The starting design was an 89-residue minibinder that lay with its strands and their adjoining loops against venom serine protease 34-like, a protein from Obtectomera. The target sequence used here may represent a single domain.

Target: MIFKTLCFLLAVNYGVMQDRNCDFFQNVEPNQIYSVYSPGYPRNYTPGVQCRWYGVCPNGYHCRLDCPDINLPRSNMCSMDRLLISRTGDPQLSSAEYYCGRGTLSVTSVAQRLSIGLSTSSNSTGGRFACELRAQQ

Starting design: MDVIKVELGNGIILKIFLFGKKYSKEEKKELKELALKAYEEKKEEILKAMDKYDAKDLSLVVSPNGKEFLFLVIDKDKKEPVDYYLVEN

Co-folded model of the target and the binder:
């Protein structure tokens, strides 16, 4: 079973939406700018939240992500909370680069797809981030 | 990424990050005015933090609904946020 957008459709069919997870898909238009915010930005997200943002840029374009504010709790090997980035657009984020702590980030996808994730422990103190997503030639 | 840079005095540069849409010239002017007003509300605290960290760079990120201004004191060496101040408008 393929569950990206289809999981949302199935949840709608059951009539109750108590979804604390965020799961977004975006076809990125060439001259449009999109925001990727942690839930509750600029306040900390609720610990235990899981989020995905999947971007598809136009044919012949790369996706560009710029994050001027990243503030996730520091932990050994980012075991607590992770901002996940797949520059190849892996929707499962299984080989994603990951980040925690305080900082900034700028990445360009390998081709036209970019996957972003937020993975948090229920034992976390929470964190925040803000990013801009756009297509880039 | 588009930004507005404002010199605040004493060598301090404020960077206002513009994302979520393209801003017109008029919208940039209005945002700059609001940002400076918000800065004045927390100026004393921000300047103390910048002195503590020997920082010269200050960044601003606006919340998605436009009502919260997050000022970020930026470490001069690592170029990463080391302290923050939230102003609600």
């Amino acid at each position: 079973m393929i569950f990206k957008t289809l999981c949302f459709l199935l949840a709608v069919n059951y009539g109750v939406m108590q979804d604390r997870n965020c799961d977004f898909f975006q076809n990125v238009e060439p001259n449009q700018i999109y925001s990727v915010y942690s839930p509750g930005y600029p306040r900390n997200y609720t610990p235990g939240v899981q989020c995905r943002w999947y971007g598809v840029c136009p044919n012949g374009y790369h996706c560009r992500l710029d994050c001027p504010d990243i503030n996730l709790p520091r932990s050994n090997m980012c075991s607590m909370d992770r901002l996940l980035i797949s520059r190849t657009g892996d929707p499962q984020l299984s080989s994603a680069e990951y980040y925690c702590g305080r900082g900034t980030l700028s990445v360009t996808s390998v081709a036209q797809r970019l996957s972003i994730g937020l993975s948090t422990s229920s034992n976390s103190t929470g964190g925040r981030f803000a990013c801009e997503l756009r297509a880039q030639q | 990424m588009d930004v507005i840079k404002v010199e605040l005095g004493n060598g301090i540069i404020l960077k206002i990050f513009l994302f979520g849409k393209k801003y017109s010239k008029e919208e940039k002017k209005e945002l700059k005015e609001l940002a400076l007003k918000a800065y004045e509300e927390k100026k004393e605290e921000i300047l103390k933090a910048m002195d503590k960290y020997d920082a010269k760079d200050l960044s601003l990120v606006v919340s998605p609904n436009g009502k919260e201004f997050l000022f970020l004191v930026i470490d001069k060496d690592k170029k990463e946020p080391v302290d923050y101040y939230l102003v609600e408008n």

The binder's V61, S63, P64, L70 and L86 covered a patch formed by target Y37, Y41, P42 and P68. To one side, binder M1, F17 and F19 met the target strands and loop around D66, P68 and E132. To the other, binder E68 and E88 made salt bridges with target R43, and binder Y84 lay against target R128. Backbone hydrogen bonds joined binder V62 to target Y37 and binder V82 to target R102.

All the structures and binding effects described here were computed, and none was measured in a laboratory.

## Variant 1: P64G, E68A and Y84F

In the binder, loop residue P64 rested on target Y37 and Y41, strand residue E68 touched P42 and paired with R43, and Y84 leaned on R128 from the next strand. The binder with P64G, E68A and Y84F was predicted to underperform the starting design by a wide margin.

It had no reliable bound pose. A rigid ring, a charge and a hydroxyl had all gone at once, so the loss could not be assigned to any one substitution.

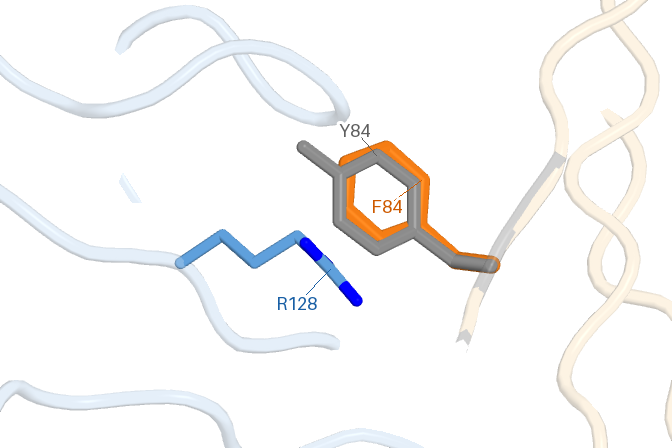
Y84F near target R128, with the variant laid onto the earlier pose and, as in all close-ups, the old side chain gray, the new one orange and target residues blue. The close-ups each come from a single predicted structure, whose polar contacts are dashed; a bond that most other predictions lack is treated as absent in the text.

## Variant 2: V61I

V61I added one carbon to a side chain on the binder's third strand that touched target Y41 and P68. Relative to the starting design, it made a roughly equivalent binder in the prediction.

Isoleucine kept those contacts and reached target A130, but neighboring V62 lost its backbone hydrogen bond to Y37. The gain and loss may have offset each other, and the starting design stayed in place.

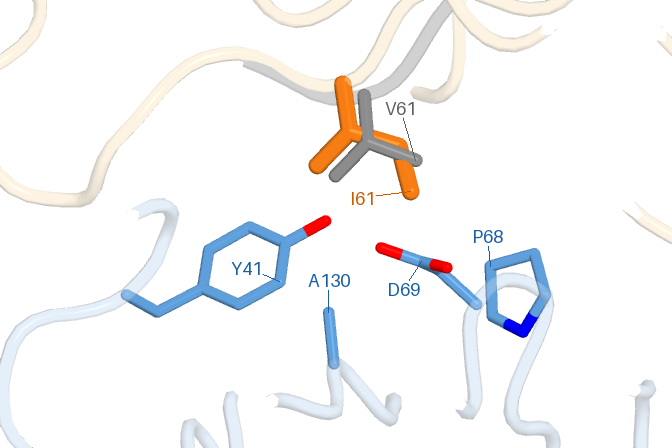
V61I beside target Y41, P68, D69 and A130.

## Variant 3: P64F, K79Y and E80S

P64F replaced the binder's proline against target Y37 and Y41. K79Y and E80S changed loop residues that only grazed the target, at T104 and at R102 and G103 respectively. Were the binder to take on all three, the expected result would be a large loss of binding.

No convincing complex emerged. Phenylalanine is bulkier than proline and does not constrain the backbone in the same way, making position 64 a plausible cause, though it was not isolated here.

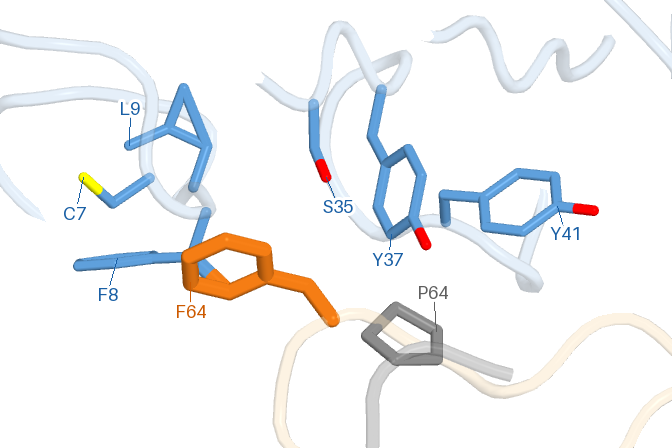
P64F with nearby target residues, including S35, Y37 and Y41.

## Variant 4: L60A

Binder L60, on the third strand, had no lasting contact with the target. Introducing L60A decreased the predicted affinity.

Alanine made no steady contact either, yet binder V62 lost its hydrogen bond to target Y37, and binder E68 came away from P42. The leucine may have supported the binder's own fold, holding the contacting strands in position.

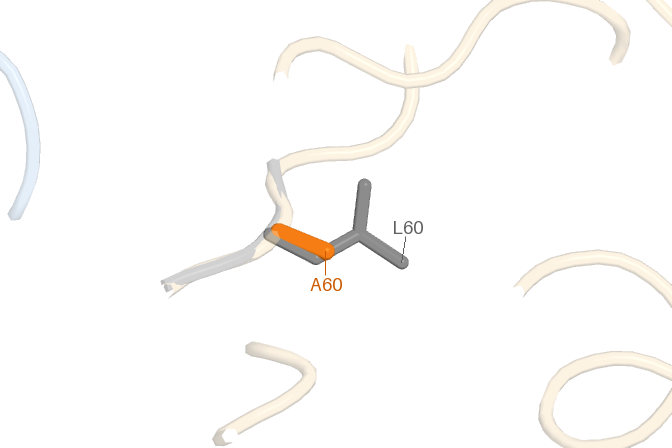
L60A, with no target residue close enough to be drawn.

## Variant 5: K21R, L72M and L86Q

Binder K21 brushed target I33 from a loop, while strand residues L72 and L86 sat against target D69 and P42 respectively. The binder with K21R, L72M and L86Q was computed to fall far short of the starting design.

Its position on the target was uncertain. A polar glutamine may be a poor partner for the nonpolar ring of P42, but the other substitutions could also have contributed.

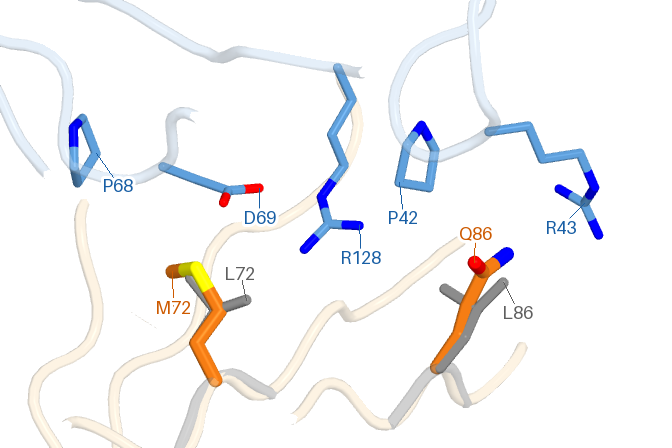
L72M and L86Q laid onto the earlier pose, near target P42, R43, P68, D69 and R128.

## Variant 6: V61I and L86I

V61I returned at the binder's contact with target Y41 and P68, now paired with L86I on the fifth strand, where leucine touched P42. Relative to the starting design, the pair made a better predicted binder and was carried forward.

I61 again reached target A130, and I86 touched R43 as well as P42. Binder L70 gained contact with Y41, while F19 lost E132. Since V61I alone had changed little, L86I appeared to matter, either by itself or in partnership. Isoleucine branches close to the backbone, which suits strands and may have tightened the fit around P42.

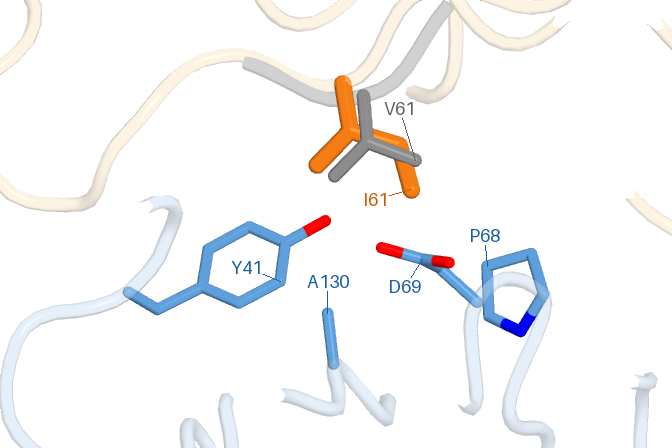
V61I with target Y41, P68, D69 and A130.

## Variant 7: L70N and I86W

Binder L70, on the fourth strand, lay against target Y41, P42 and R128, with I86 nearby on P42 and R43. Adding L70N and I86W to the best design so far was expected to bring a loss of binding.

N70 hydrogen-bonded to Y41 and still touched P42, but no longer reached R128. W86 kept isoleucine's partners. Binder Y84 gained a hydrogen bond to target D69, while S63 left P42. The new polar bonds perhaps failed to repay the loss of leucine's nonpolar surface, or tryptophan may have been an awkward fit.

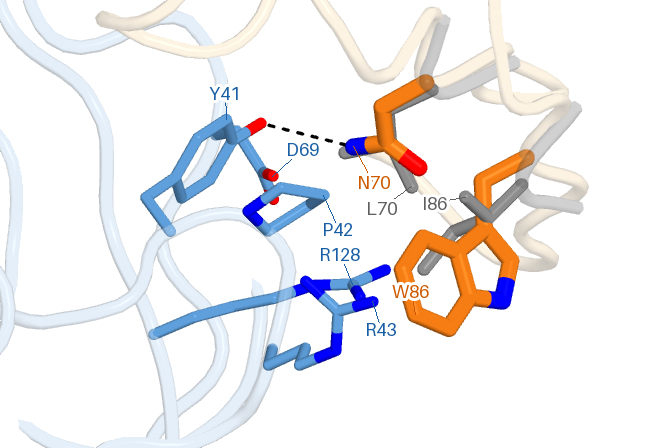
L70N and I86W among target Y41, P42, R43, D69 and R128.

## Variant 8: M1P and F19P

The binder's first residue, M1, touched target D66, P68 and E132, and loop residue F19 covered Y37, P68, A130 and C131. Introducing M1P and F19P sharply decreased the modelled affinity.

The binder had no trustworthy placement. Proline at 19 would remove the aromatic ring and restrict the loop's backbone, which seemed more disruptive than a proline at the chain's start, though this pair alone could not settle it.

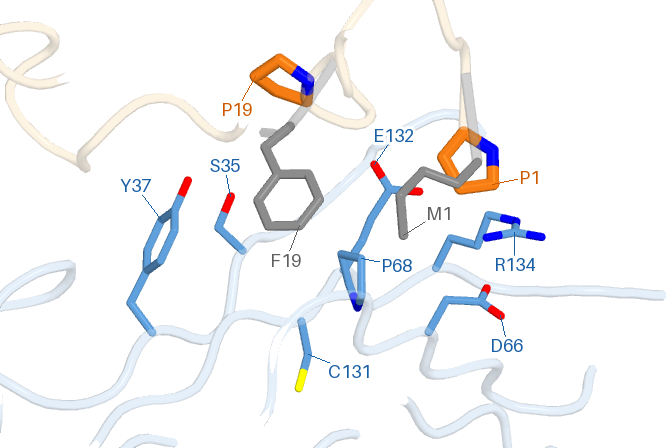
F19P and M1P laid onto the earlier pose, near target Y37, D66, P68, C131 and E132.

## Variant 9: F19L

F19L put a smaller nonpolar side chain where the binder's phenylalanine had met target Y37, P68, A130 and C131. The binder with F19L was predicted to outbind the best design so far, and it took over that role.

Leucine retained only Y37 and P68. Next door, binder G20 switched its backbone hydrogen bond from target S35 to E132. Less bulk may have let the loop settle more comfortably, even with less of the target in reach.

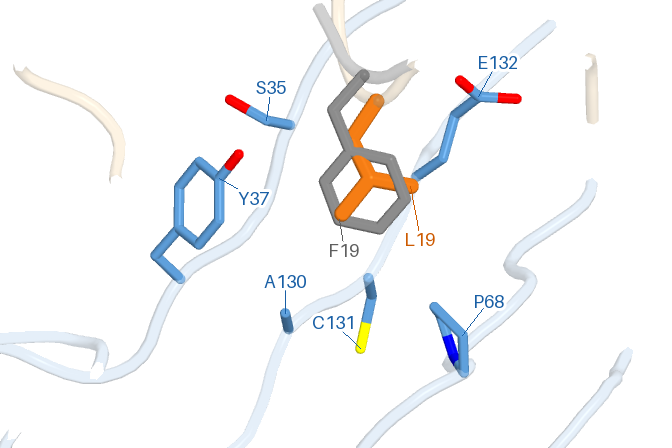
F19L beside target S35, Y37, P68, A130, C131 and E132.

## Variant 10: P64A

P64A alone replaced the binder's proline lying on target Y37 and Y41. Relative to the best design so far, it made a much poorer binder in the computation.

No dependable pose was found. With the substitution isolated, the proline itself clearly mattered to the prediction. Its ring can stack against tyrosines while fixing the shape of a loop, a combination that glycine, phenylalanine and alanine all lack.

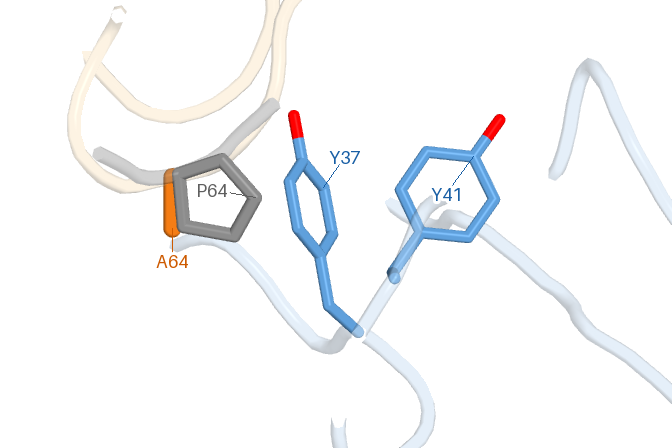
P64A next to target Y37 and Y41.

## Variant 11: S63E and V82I

Binder S63 sat in a loop against target P42, while V82, on the fifth strand, touched R102 and made a backbone hydrogen bond to it. Were the binder to take on S63E and V82I, the predicted result would be a steep loss of binding.

The complex could not be modelled with confidence. Glutamate would bring length and charge into a close approach to P42, a likely difficulty, although V82I was never tested separately.

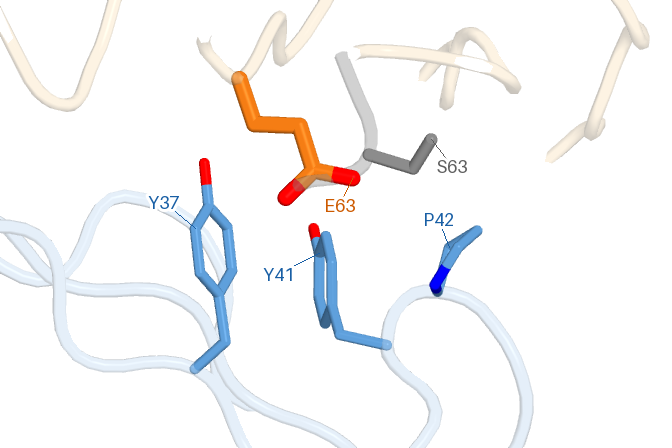
S63E laid onto the earlier pose, near target Y37, Y41 and P42.

## Variant 12: Y84K

The binder's Y84 rested against target R128 from the fifth strand. Introducing Y84K left the predicted affinity about unchanged, and it was not kept.

Lysine placed a positive charge near the positive arginine. Binder V82 lost its hydrogen bond to R102, though E80 came into contact with that residue, and I61 traded target A130 for D69. These contacts did not readily explain the tie, but the tyrosine appeared dispensable.

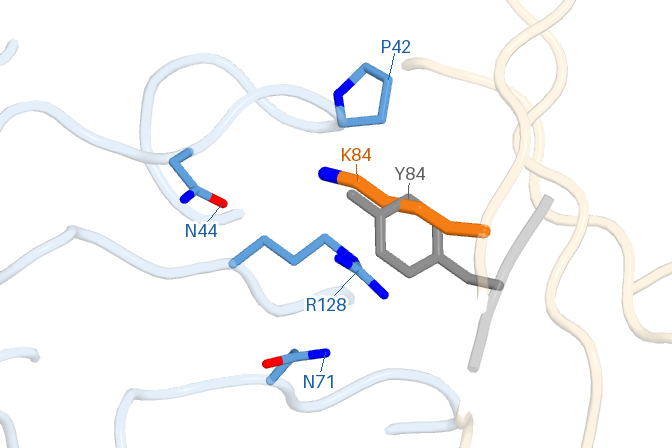
Y84K with target P42, N44, N71 and R128.

## Variant 13: M1P, K25E and N65D

M1P altered the binder's contact with target D66, P68 and E132. K25E, in the first helix, and N65D, in a loop, changed residues with no persistent target contact. The binder with all three was computed to outbind the best design so far, and all were carried forward.

P1 kept D66 and E132 but not P68, and binder L19 shifted from Y37 to E132. E25 and D65 still made no steady contact. They may have acted through overall charge or the binder's own stability, but credit could not be divided. Proline was evidently acceptable at position 1, pointing to F19P as the likelier problem in variant 8.

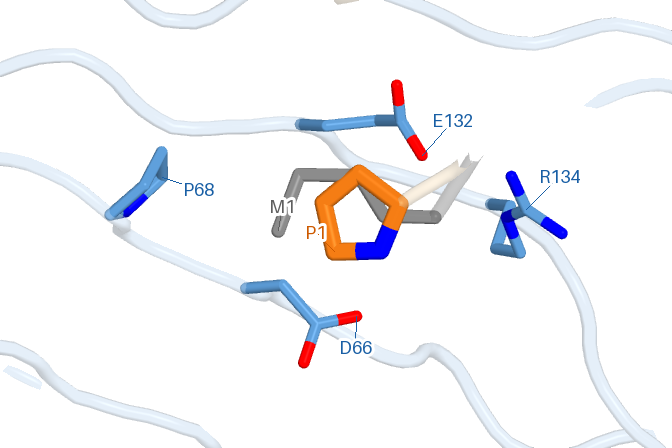
M1P beside target D66, P68, E132 and R134.

## Variant 14: L18G and L19M

In the binder's loop, L18 only skimmed target E132, while L19 touched P68 and E132. Relative to the best design so far, L18G with L19M made a far poorer predicted binder.

M19 left P68 but reached Y37, A130 and C131, and added a backbone hydrogen bond to E132. G18 still skimmed E132, and binder P1 lost that contact. The wider reach at 19 did not explain the drop. Glycine may have loosened the loop or removed support within the binder.

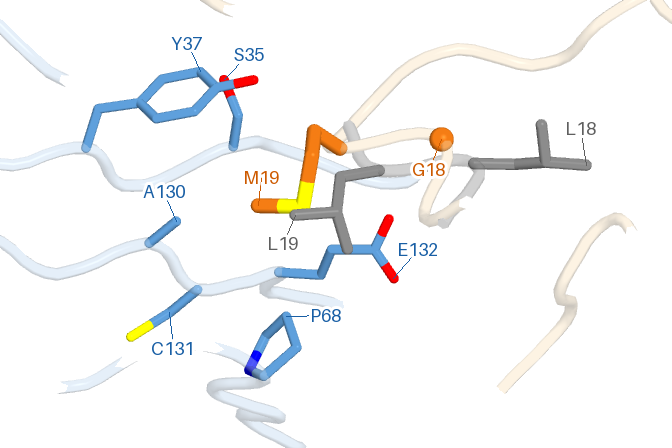
L19M and L18G near target S35, Y37, P68, A130, C131 and E132.

## Variant 15: G20L and P81H

Binder G20 made a backbone hydrogen bond to target E132, and P81, in another loop, rested on G103. With G20L and P81H, the expected result was a large loss of binding.

L20 touched Y37 in place of that hydrogen bond, and H81 had no stable target contact. Binder L19 also lost E132, and E68 lost P42. Glycine and proline each favor unusual backbone shapes, so either replacement could have distorted its loop.

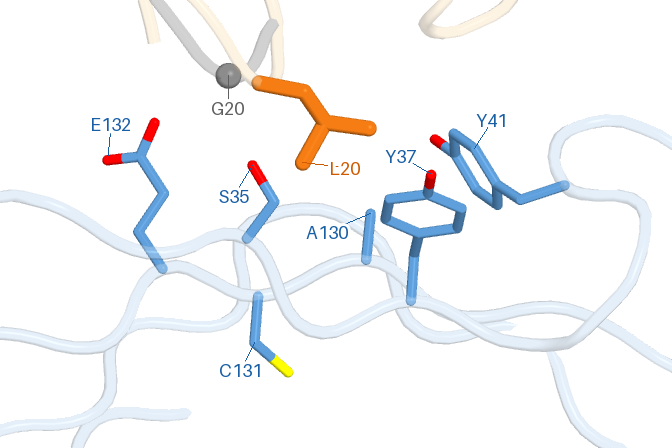
G20L with the old binder laid onto the new pose, near target S35, Y37, Y41 and E132.

## Variant 16: L19M and K22Q

L19M again replaced the binder's leucine on target P68 and E132. K22Q changed a loop lysine that touched I33 and hydrogen-bonded to the backbone of N31. Introducing the pair left the modelled affinity much the same, and neither was adopted.

M19 touched P68, A130 and C131, while Q22 only brushed I33 and binder V62 lost its hydrogen bond to Y37. Unless K22Q was masking a cost, methionine was tolerated, which cast more suspicion on L18G in variant 14.

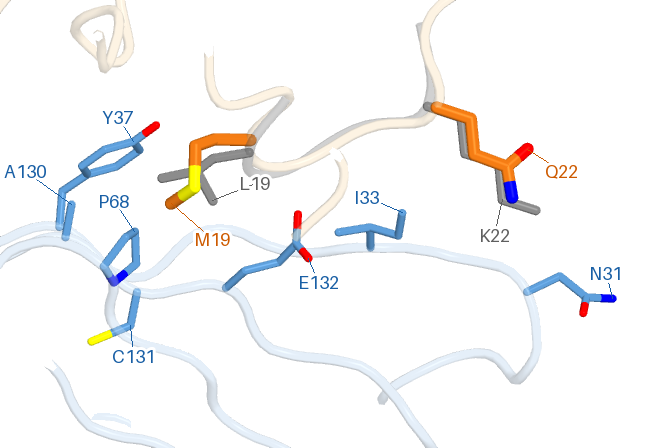
L19M and K22Q with target N31, I33, Y37, P68, A130, C131 and E132.

## Variant 17: L19M and S63A

Here L19M, at the binder's contact with target P68 and E132, came with S63A, whose serine by now made only glancing contact with Y41 and P42. This binder was predicted to underperform the best design so far.

M19 kept leucine's partners and added A130 and C131. A63 settled against P42, and binder K22 lost its hydrogen bond to N31. Given the previous tie, S63A was the likelier cause. Serine's small hydroxyl may help organize the turn containing P64, a role that neither alanine nor glutamate would fill in the same way.

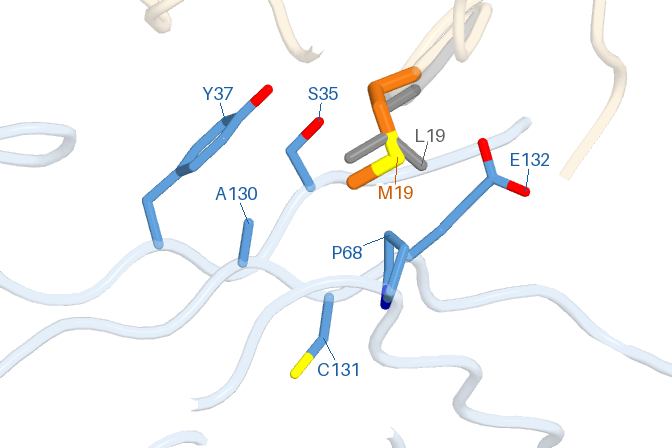
L19M beside target S35, Y37, P68, A130, C131 and E132.

## What this target wants

The best design overall was variant 13, carrying M1P, F19L, K25E, V61I, N65D and L86I. It had a confidently modelled interface and was predicted to bind far better than the start.

Final design: PDVIKVELGNGIILKIFLLGKKYSEEEKKELKELALKAYEEKKEEILKAMDKYDAKDLSLIVSPDGKEFLFLVIDKDKKEPVDYYIVEN

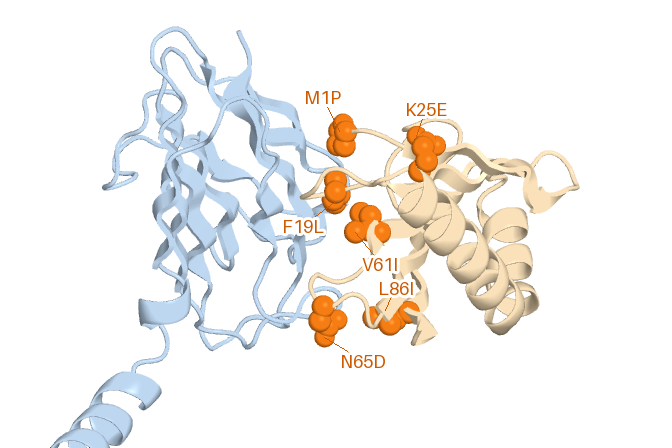
The final complex, with the target pale blue, the binder pale orange and side chains that differ from the start shown as orange spheres.

The predictions favored a compact, nonpolar surface over target Y37, Y41, P42 and P68. Binder P64 against the tyrosines was the clearest requirement, supported by isoleucines at 61 and 86 and leucine at 70. At 19, leucine was preferred to phenylalanine, and methionine appeared tolerable. Around this center, the best design kept the salt bridge from binder E68 to target R43 and backbone hydrogen bonds from G20, V62 and V82 to target E132, Y37 and R102. Position 84 was more forgiving.

The predictions argued against replacing binder P64 or trimming L60, even though L60 made no steady contact. On weaker evidence from combined substitutions, they also favored keeping L18, G20, S63 and P81, and avoiding proline at 19 or polar side chains at 70 and 86. Extra contacts alone did not ensure better predicted binding, and preserving the shape of the binder's loops and strands appeared to matter at least as much.